What a nanobody needs to hold a charged, greasy patch on a bacterial nucleotidyltransferase

How does one protein loop satisfy a surface that is oily in one place and strongly charged a few steps away? That is the problem posed by this site on a nucleotidyltransferase family protein from bacteria. Two helices offer nonpolar side chains with lysines set among them, while nearby strands carry a cluster of acidic residues. A binder must bury grease against grease, meet negative charge with positive, and avoid bringing the wrong partner to either. Our binder is a nanobody, a single antibody domain that reaches its target mainly through three loops, CDR1, CDR2 and CDR3. Every structure and every binding effect discussed here was calculated; none was measured in a laboratory.

The target sequence: MVENLNKKGLQNTLKYRIITNMNIQTITALEKALKDENILKKYNLEKIGIFGSFARGEKANDIDFYIDLENYNINNLINLKKDLEKITEKEVDIMIKKYANPIVLYRAQKDMKYVTQ
The starting nanobody, our first baseline: QVQLVESGGGLVQAGDSLRLSCAASGRTFSLFNMAWFRQAPGKEREFVAAIGSKRGITYYADSVRGRFTISKDNAKNTVNLRMNSLKSEDTAIYYCAAAVVGPKPGNTNPEAYDYWGQGTQVTVSS

Predicted structure:
């Protein structure tokens, strides 16, 4: 009895540790992670776009995000980029609508996936 | 807080090479997309070259493509601009700039850049 309980406790601890270290590889996993960390609320975003190779389902070491900010604040952008890199464990690039190259945005919108609150 | 200091400007003859350096201070250097802009007398500040923070992808204005090379040295927290085959129209004050965000490809709009150096003068005589 006691030995079996200790085994179950260890197995659950190992399972929990594996789950929390999962590398994000899909839009569905990314959406869950962003919602679990309340990223959209924290940065007052209605939605966040994901585009590029990651959004197309290709194996990617980086993720391209697209946001539309009403008010520019450099400290918020630094913190957002840090948070996204911590959550995804990938290199992150952020495109802001205000400064987006029109040709790049046109191409990004073809494969863009949005996460909303 | 990021501080940028350019160096390496000077007077050279057409056809010469010159290397500009931009020393960046601050703990977040790896987060920034870096660029060089230049401003000739009586003209608007114009994009020269950029290097991305993510994969280090480089971008060049058409007027300098093939002649200029942007690079960065993460060990020294510097961004460099190697300028070959200089022409009189390259005469300008050269500015180092940094932005946290970066559309793809590199942003040519000066308003997208958050931090600027003081500039270094490059003069190319004929």
């Amino acid at each position: 009895m006691v030995e079996n309980l200790n085994k179950k406790g260890l197995q659950n601890t190992l399972k929990y540790r594996i789950i929390t270290n999962m590398n994000i590889q899909t839009i569905t996993a990314l959406e869950k992670a962003l919602k679990d960390e309340n990223i959209l609320k924290k940065y007052n975003l209605e939605k966040i776009g994901i585009f590029g190779s990651f959004a197309r389902g290709e194996k990617a070491n980086d993720i391209d995000f697209y946001i539309d900010l009403e008010n520019y604040n450099i400290n918020n952008l630094i913190n957002l980029k840090k948070d996204l890199e911590k959550i995804t464990e990938k290199e992150v690039d952020i495109m802001i609508k205000k400064y987006a190259n029109p040709i790049v945005l046109y191409r990004a919108q073809k494969d863009m996936k949005y996460v909303t609150q | 807080q990021v501080q940028l200091v350019e160096s390496g400007g000077g007077l050279v003859q057409a056809g010469d090479s010159l290397r500009l350096s931009c020393a960046a201070s601050g703990r977040t250097f790896s987060l920034f997309n870096m660029a060089w802009f230049r401003q000739a007398p009586g003209k608007e500040r114009e994009f020269v070259a950029a290097i991305g923070s993510k994969r280090g992808i480089t971008y060049y204005a058409d007027s300098v493509r093939g002649r200029f090379t942007i690079s960065k040295d993460n060990a020294k927290n510097t961004v460099n601009l190697r300028m070959n085959s200089l022409k009189s129209e390259d005469t300008a004050i050269y500015y180092c700039a940094a932005a946290v965000v970066g559309p793809k490809p590199g942003n040519t709009n000066p308003e997208a850049y958050d931090y600027w150096g003081q500039g270094t003068q490059v003069t190319v005589s004929s």

Residues are numbered sequentially along each chain. On the target, Ile74, Leu77 and Ile78 form the oily helical surface, beside Lys81 and Lys82. Asp62, Asp64, Glu91 and Asp93 supply negative charge, and Ile94 and Tyr99 lie within reach of CDR3. On the binder, Val100 covers the helical grease, Lys104 forms a salt bridge with target Asp64, and Gly102 pairs backbone to backbone with target Ile94. Each step below changes the baseline, which moves only when a variant is predicted to bind better.

What happens if CDR2 takes K54H while CDR3 takes G102R and P103Y? The step K54H/G102R/P103Y is predicted to diminish binding greatly, so the baseline stays. Before the changes, the binder's Lys54 lies against target Glu91, Gly102 makes its backbone pairing with Ile94, and Pro103 rests on Met95. Afterwards the model settles on no trustworthy arrangement, so none of these contacts can be counted on. One likely contributor is bulk: arginine puts a long, charged side chain where glycine had none. The three changes came together, so the blame cannot be divided.

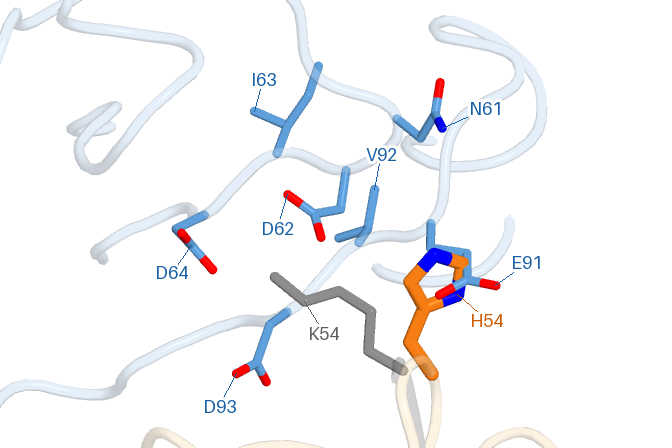
K54H modelled on the earlier design's pose, with the old side chain gray, the new one orange and target residues including Asp62, Asp64, Glu91 and Asp93 blue. Dashes in these pictures mark polar contacts in a single prediction; the discussion ignores those that don't recur across predictions.

Can a little more contact be had from N33H in CDR1 and Y115F in CDR3? The step N33H/Y115F is predicted to leave binding about where it was, and the baseline is kept. Asn33 only grazes target Asp93, whereas His33 hydrogen-bonds to it. Tyr115 lightly meets target Ile74, and Phe115 sits more firmly against it, as a nonpolar ring plausibly would. Both new contacts look favorable on paper, yet the predicted binding does not follow. A contact gained in the model is not always a gain in predicted affinity.

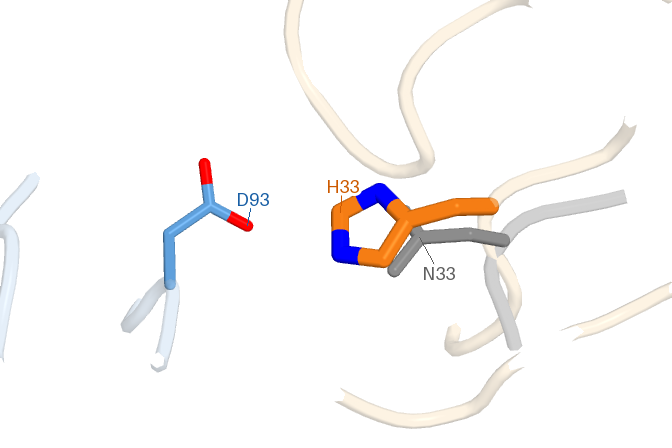
N33H, shown with target Asp93.

What about T28S in CDR1 with E111W in CDR3? Together, T28S/E111W is predicted to diminish binding, plainly though not drastically, and the baseline does not move. Thr28 has no lasting contact with the target to lose. Glu111 rests against target Tyr99, and with tryptophan there the model gives no dependable placement. Perhaps the much larger side chain cannot be accommodated, although the step does not separate it from the change at 28.

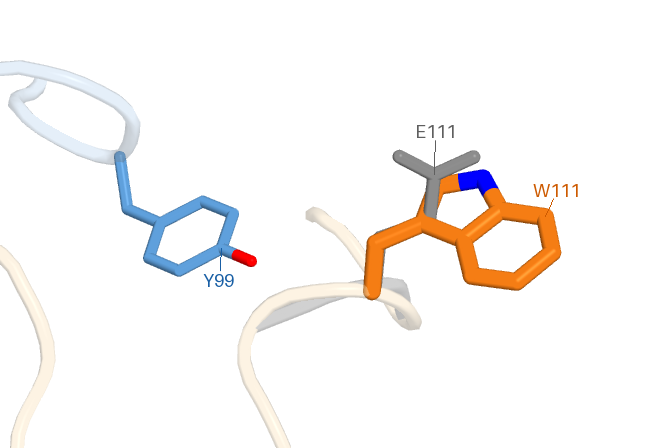
E111W modelled on the earlier design's pose, with target Tyr99.

Suppose the positive charge in CDR2 is kept but its shape altered, with K54R, while CDR3 takes A112P. Does that help? K54R/A112P is predicted to make next to no difference to binding, so the baseline remains. Arg54 keeps the contact with target Glu91 and adds a salt bridge to Glu85, as a positive side chain can among acids. Pro112 still lies on Tyr99, just as Ala112 did. Elsewhere, however, the hydrogen bond from Val100's backbone to target Lys81 disappears. The gain and the loss may roughly cancel.

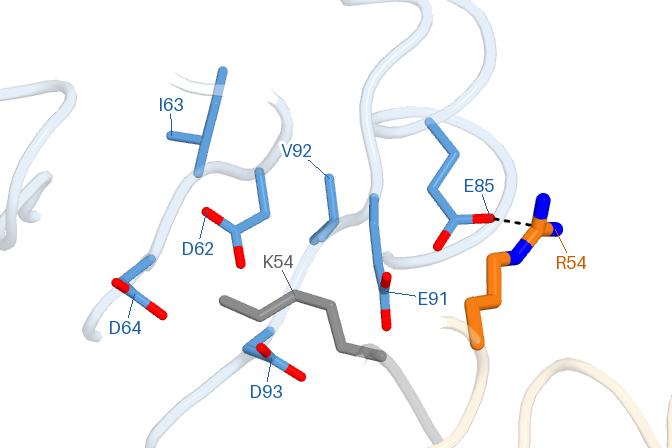
K54R, shown with target residues including Asp62, Asp64, Glu85, Glu91 and Asp93.

Now consider two CDR3 positions at the edge of the contact, N109G and Y115W. Are they free to vary? Not in this pairing: N109G/Y115W is predicted to diminish binding severely, and the baseline holds. Asn109 makes only slight contact with target Tyr99, and Tyr115 only slight contact with Ile74. Once changed, neither has a position the model can vouch for. Tryptophan is larger than tyrosine, so crowding beside Ile74 is a reasonable suspicion, but the loss of Asn109 could matter too.

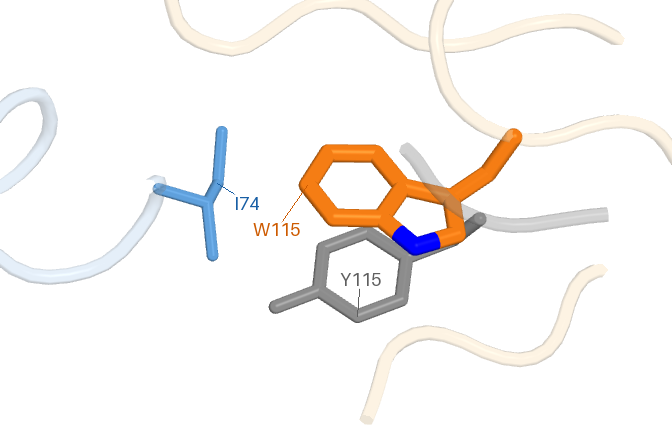
Y115W, shown with target Ile74.

Could larger, greasier side chains do better at S53Y in CDR2 and D114I in CDR3? The prediction for S53Y/D114I is a large drop in binding, and the baseline is unchanged. Ser53 hydrogen-bonds to target Lys81; Asp114 hydrogen-bonds to Tyr72 and also lies on Ile74. The variant offers no reliable replacement for either set of contacts. Isoleucine's side chain cannot hydrogen-bond, which may explain part of the loss, with Tyr53 sharing in it to an unknown degree.

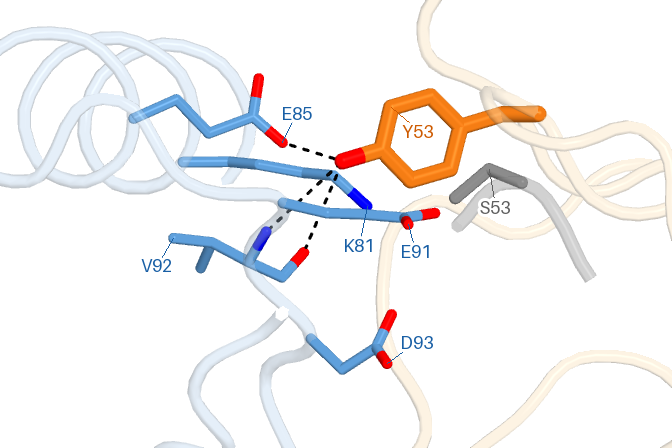
S53Y, shown with target residues including Lys81, Glu85, Glu91 and Asp93.

What if the changes are gentler, with F32W in CDR1 and G102A and P103T in CDR3? F32W/G102A/P103T is still predicted to diminish binding greatly, so we return to the baseline. Phe32 has a glancing contact with target Ile78, Gly102 pairs through its backbone with Ile94, and Pro103 sits on Met95. None of the three can be placed with confidence after the changes. Even alanine is bigger than glycine, and there may be little spare room at 102, but the step does not test that change alone.

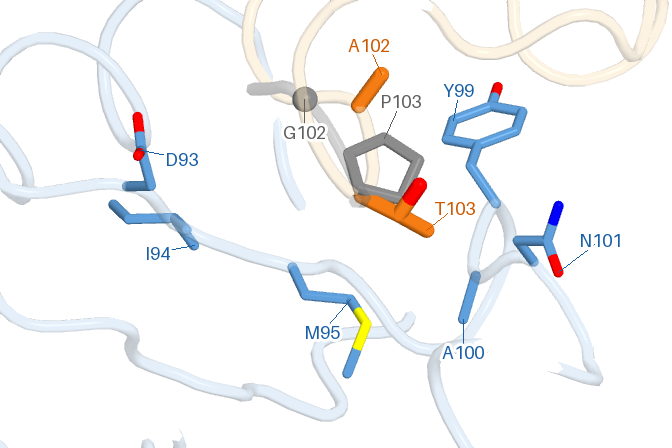
G102A and P103T, shown with target residues including Asp93, Ile94, Met95 and Tyr99.

How does target Tyr99 respond to N109S and A112D, both in CDR3? Poorly, by this calculation: N109S/A112D is predicted to diminish binding by a wide margin, and the baseline stands. Asn109 touches Tyr99 lightly, while Ala112 lies against it. Neither replacement has a trustworthy position. Ala112 is small and nonpolar, and aspartate brings a negative charge to a place where proline kept its contact, so the charge may be the poor fit. Asn109 was altered as well, so this remains a suggestion.

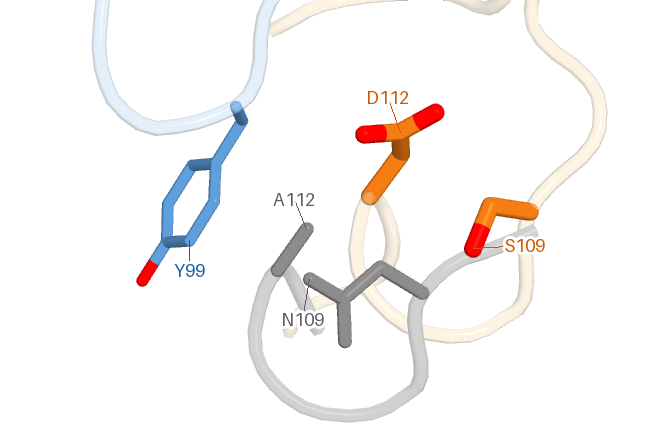
N109S and A112D, shown with target Tyr99.

Can CDR2 do without the hydrogen bond at 53? Consider S53A with T58P, both in that loop. S53A/T58P is predicted to boost binding, and this variant becomes the new baseline. Yet Ser53's hydrogen bond to target Lys81 is gone, and Ala53 merely brushes Lys81 and Glu91. Residue 58 has no steady contact with the target before or after. The contacts therefore do not explain the gain, and the two changes cannot be credited separately.

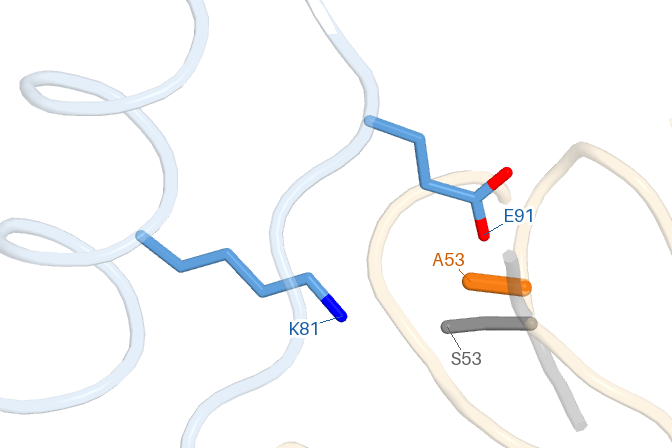
S53A, shown with target Lys81 and Glu91.

From this new baseline, what do R55S and I57S in CDR2 do alongside P103G in CDR3? R55S/I57S/P103G is predicted to diminish binding heavily, so the baseline stays put. Arg55 lies against target Asn61 and Glu91, and its backbone hydrogen-bonds to Glu91. Pro103 covers Met95 and Val104, while Ile57 has no steady contact. In the variant, no contact at these positions can be relied on. Serine lacks arginine's positive charge, a plausible handicap beside an acidic patch, though three changes are entangled here.

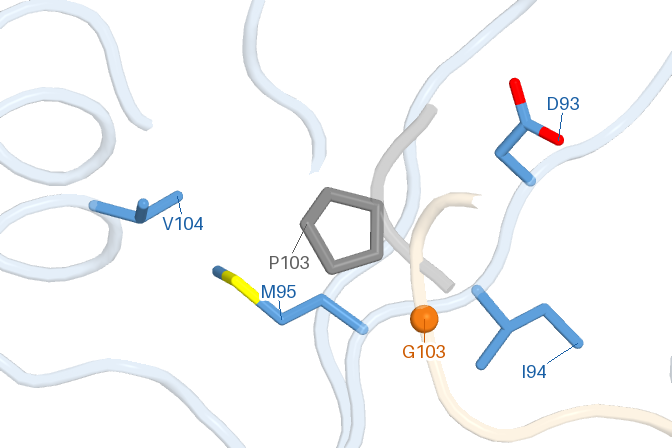
P103G, shown with target Asp93, Ile94, Met95 and Val104.

Can the cover on the oily helices be extended with V100F, while A53D and N107W change the residues around it? A53D/V100F/N107W is predicted to diminish binding greatly, and the baseline is retained. Val100 covers target Ile74, Leu77, Ile78 and Lys81. Ala53 barely meets Lys81 and Glu91, and Asn107 barely meets Tyr99. No dependable pose emerges with the replacements. Phenylalanine is as nonpolar as valine but larger, so size could be the difficulty at 100; the other two changes may contribute equally.

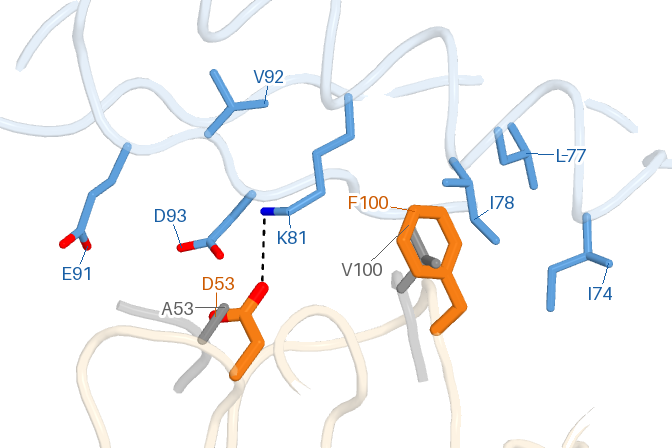
A53D and V100F, shown with target residues including Ile74, Leu77, Ile78, Lys81 and Glu91.

What if serine returns through A53S, accompanied by K54R? A53S/K54R is predicted to diminish binding, a plain loss, so Ala53 and Lys54 stay in the baseline. Ser53 regains its hydrogen bond to target Lys81. Arg54 keeps everything Lys54 had: the salt bridge with Glu85, the backbone hydrogen bond to Glu91, and the close contact with Glu91. On contacts alone this looks like an improvement, and they do not explain the loss. The result is consistent with alanine being preferred at 53, but K54R came with it.

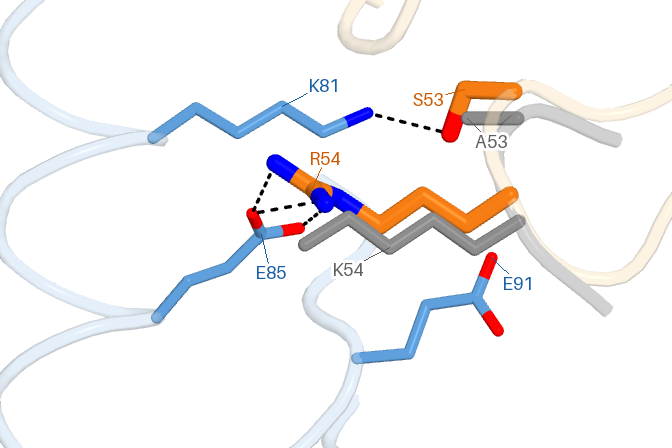
A53S and K54R, shown with target Lys81, Glu85 and Glu91.

Is L31I in CDR1 a safe swap when made with G102D and P103L in CDR3? L31I/G102D/P103L is predicted to diminish binding severely, leaving the baseline as it was. Leu31 lies on target Lys82, and its backbone hydrogen-bonds to Lys81. Gly102 pairs with Ile94's backbone, and Pro103 covers Met95 and Val104. All of these become uncertain. Aspartate adds both bulk and negative charge at 102, which may disturb that close pairing; whether Ile31 alone would be tolerated is left open.

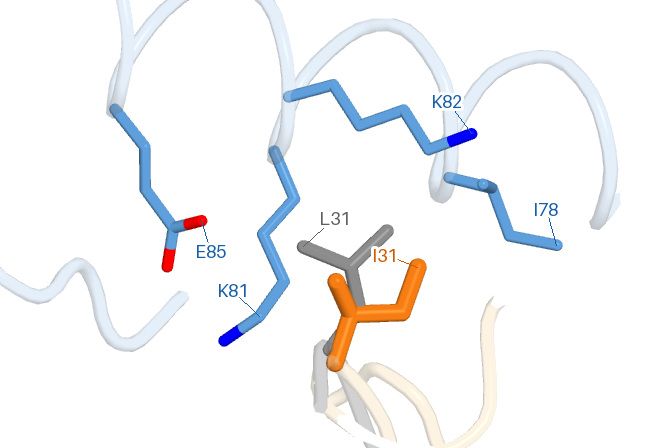
L31I, shown with target Ile78, Lys81, Lys82 and Glu85.

Next, what follows from A53V in CDR2 with N109E and D114G in CDR3? The prediction for A53V/N109E/D114G is a large fall in binding, so the baseline does not change. Asp114 hydrogen-bonds to target Tyr72 and lies on Ile74, while Ala53 and Asn109 make only faint contacts. The model cannot settle the replacements. Glycine has no side chain with which to keep Asp114's contacts, a likely part of the loss, though not a proven share of it.

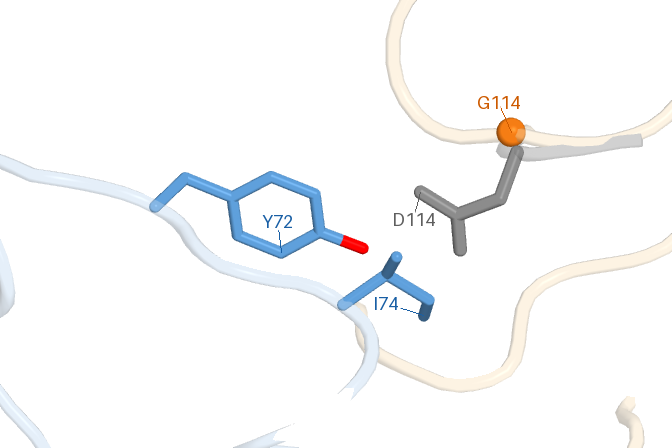
D114G modelled on the earlier design's pose, with target Tyr72 and Ile74.

What do G52I and G56L in CDR2 do when P103G joins them in CDR3? G52I/G56L/P103G is predicted to boost binding, and it becomes the baseline. Ile52 only skims target Glu91, as Gly52 did, and residue 56 has no steady contact either way. Gly103 gives up Pro103's cover on Met95 and Val104 for a faint touch on Asp93. Meanwhile the side chain of Asn107 gains a hydrogen bond to the backbone of Tyr99. Glycine's small size may let the loop settle differently, but the credit belongs to the set.

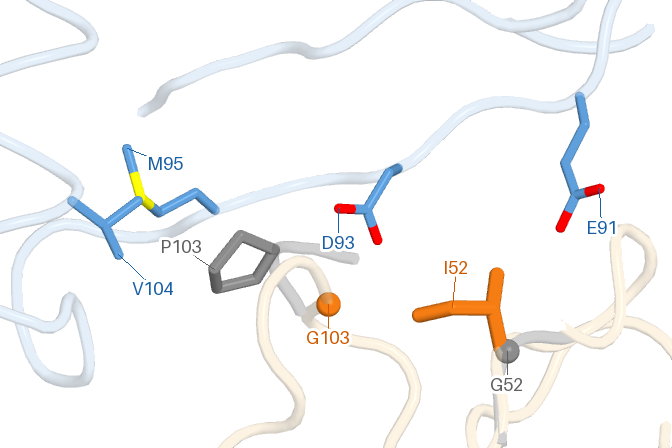
G52I and P103G, shown with target Glu91, Asp93, Met95 and Val104.

Might a tyrosine serve at the oily helices, with V100Y beside N107G in CDR3? V100Y/N107G is predicted to diminish binding drastically, so the baseline stays. This time the binder is modelled in a different pose. Val100 had covered Ile74, Leu77, Ile78 and Lys81, with its backbone hydrogen-bonded to Lys81; Tyr100 has no steady contact at all. Asn107's hydrogen bond to Tyr99 is gone too, and Gly107 just grazes Ile74, Asn75 and Ile78. Tyrosine is larger and more polar than valine, so it may suit this greasy spot less well.

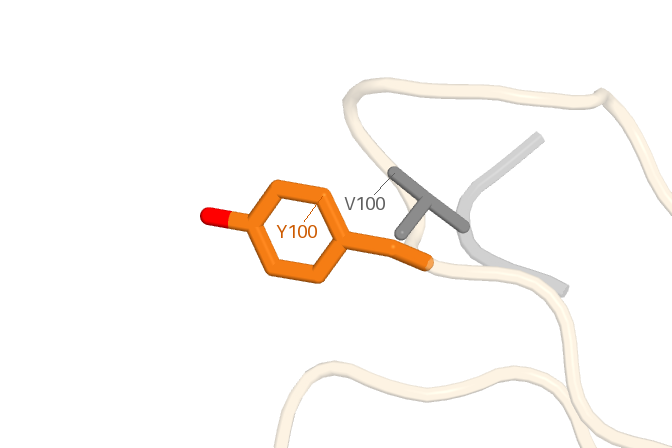
V100Y, with the old binder laid onto the new pose and no target residue close enough to be drawn.

And what if the charge facing the acids is reversed, with I52V and R55E in CDR2? I52V/R55E is predicted to diminish binding greatly, and the baseline survives. Arg55 forms a salt bridge with target Asp62, lies against Asp62 and Glu91, and hydrogen-bonds to Glu91 through its backbone. Ile52 only skims Glu91. With the changes, no arrangement is dependable. Glutamate would set negative charge against negative charge, the likeliest reason for the loss, although I52V was made in the same step.

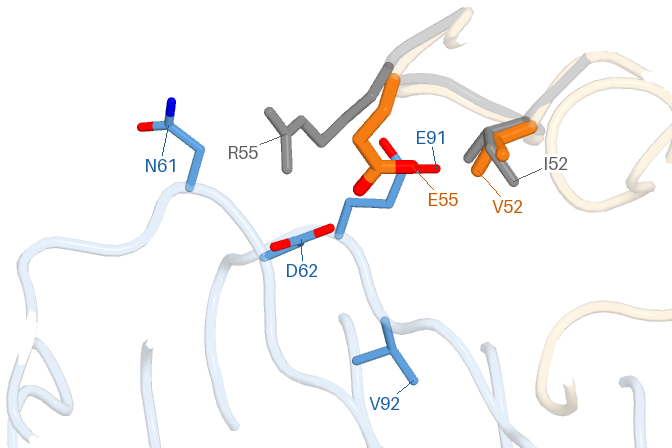
I52V and R55E, shown with target Asn61, Asp62, Glu91 and Val92.

The best design overall is therefore the baseline built from S53A/T58P and then G52I/G56L/P103G. It is predicted to bind far better than the starting nanobody, and its modelled interface earns moderate confidence.

The final sequence: QVQLVESGGGLVQAGDSLRLSCAASGRTFSLFNMAWFRQAPGKEREFVAAIIAKRLIPYYADSVRGRFTISKDNAKNTVNLRMNSLKSEDTAIYYCAAAVVGGKPGNTNPEAYDYWGQGTQVTVSS

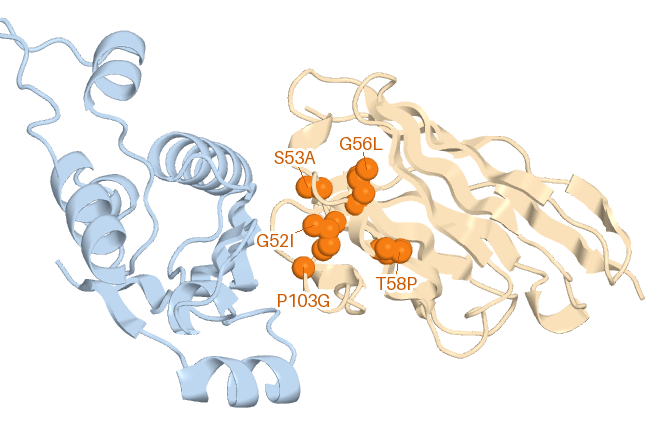
The whole final complex, with the target pale blue, the binder pale orange and the side chains that differ from the start as orange spheres.

So what does this target want from a binder? The predictions favor a compact, nonpolar side chain at 100, where valine covers Ile74, Leu77 and Ile78; both larger aromatics tried there came in losing sets. They favor positive charge facing the acids: Arg55 toward Asp62, Lys54 toward Glu85 and Glu91, and Lys104 toward Asp62 and Asp64. Arginine at 54 keeps the contacts but brings no predicted gain, and Lys104 was never varied.

Glycine at 102 looks worth keeping for its backbone pairing with Ile94, since every set that replaced it was predicted to lose heavily. Asp114 appears valuable for its hydrogen bond to Tyr72. Near Tyr99, a small nonpolar residue at 112 and Asn107 both fit the better models. Alanine at 53 and glycine at 103 belong to the best design, though neither was tested alone. The things to avoid are negative charge at 55, bulk at 100 or 102, and the assumption that another hydrogen bond must mean stronger predicted binding. Most changes were made in company, so these are leanings to test one at a time.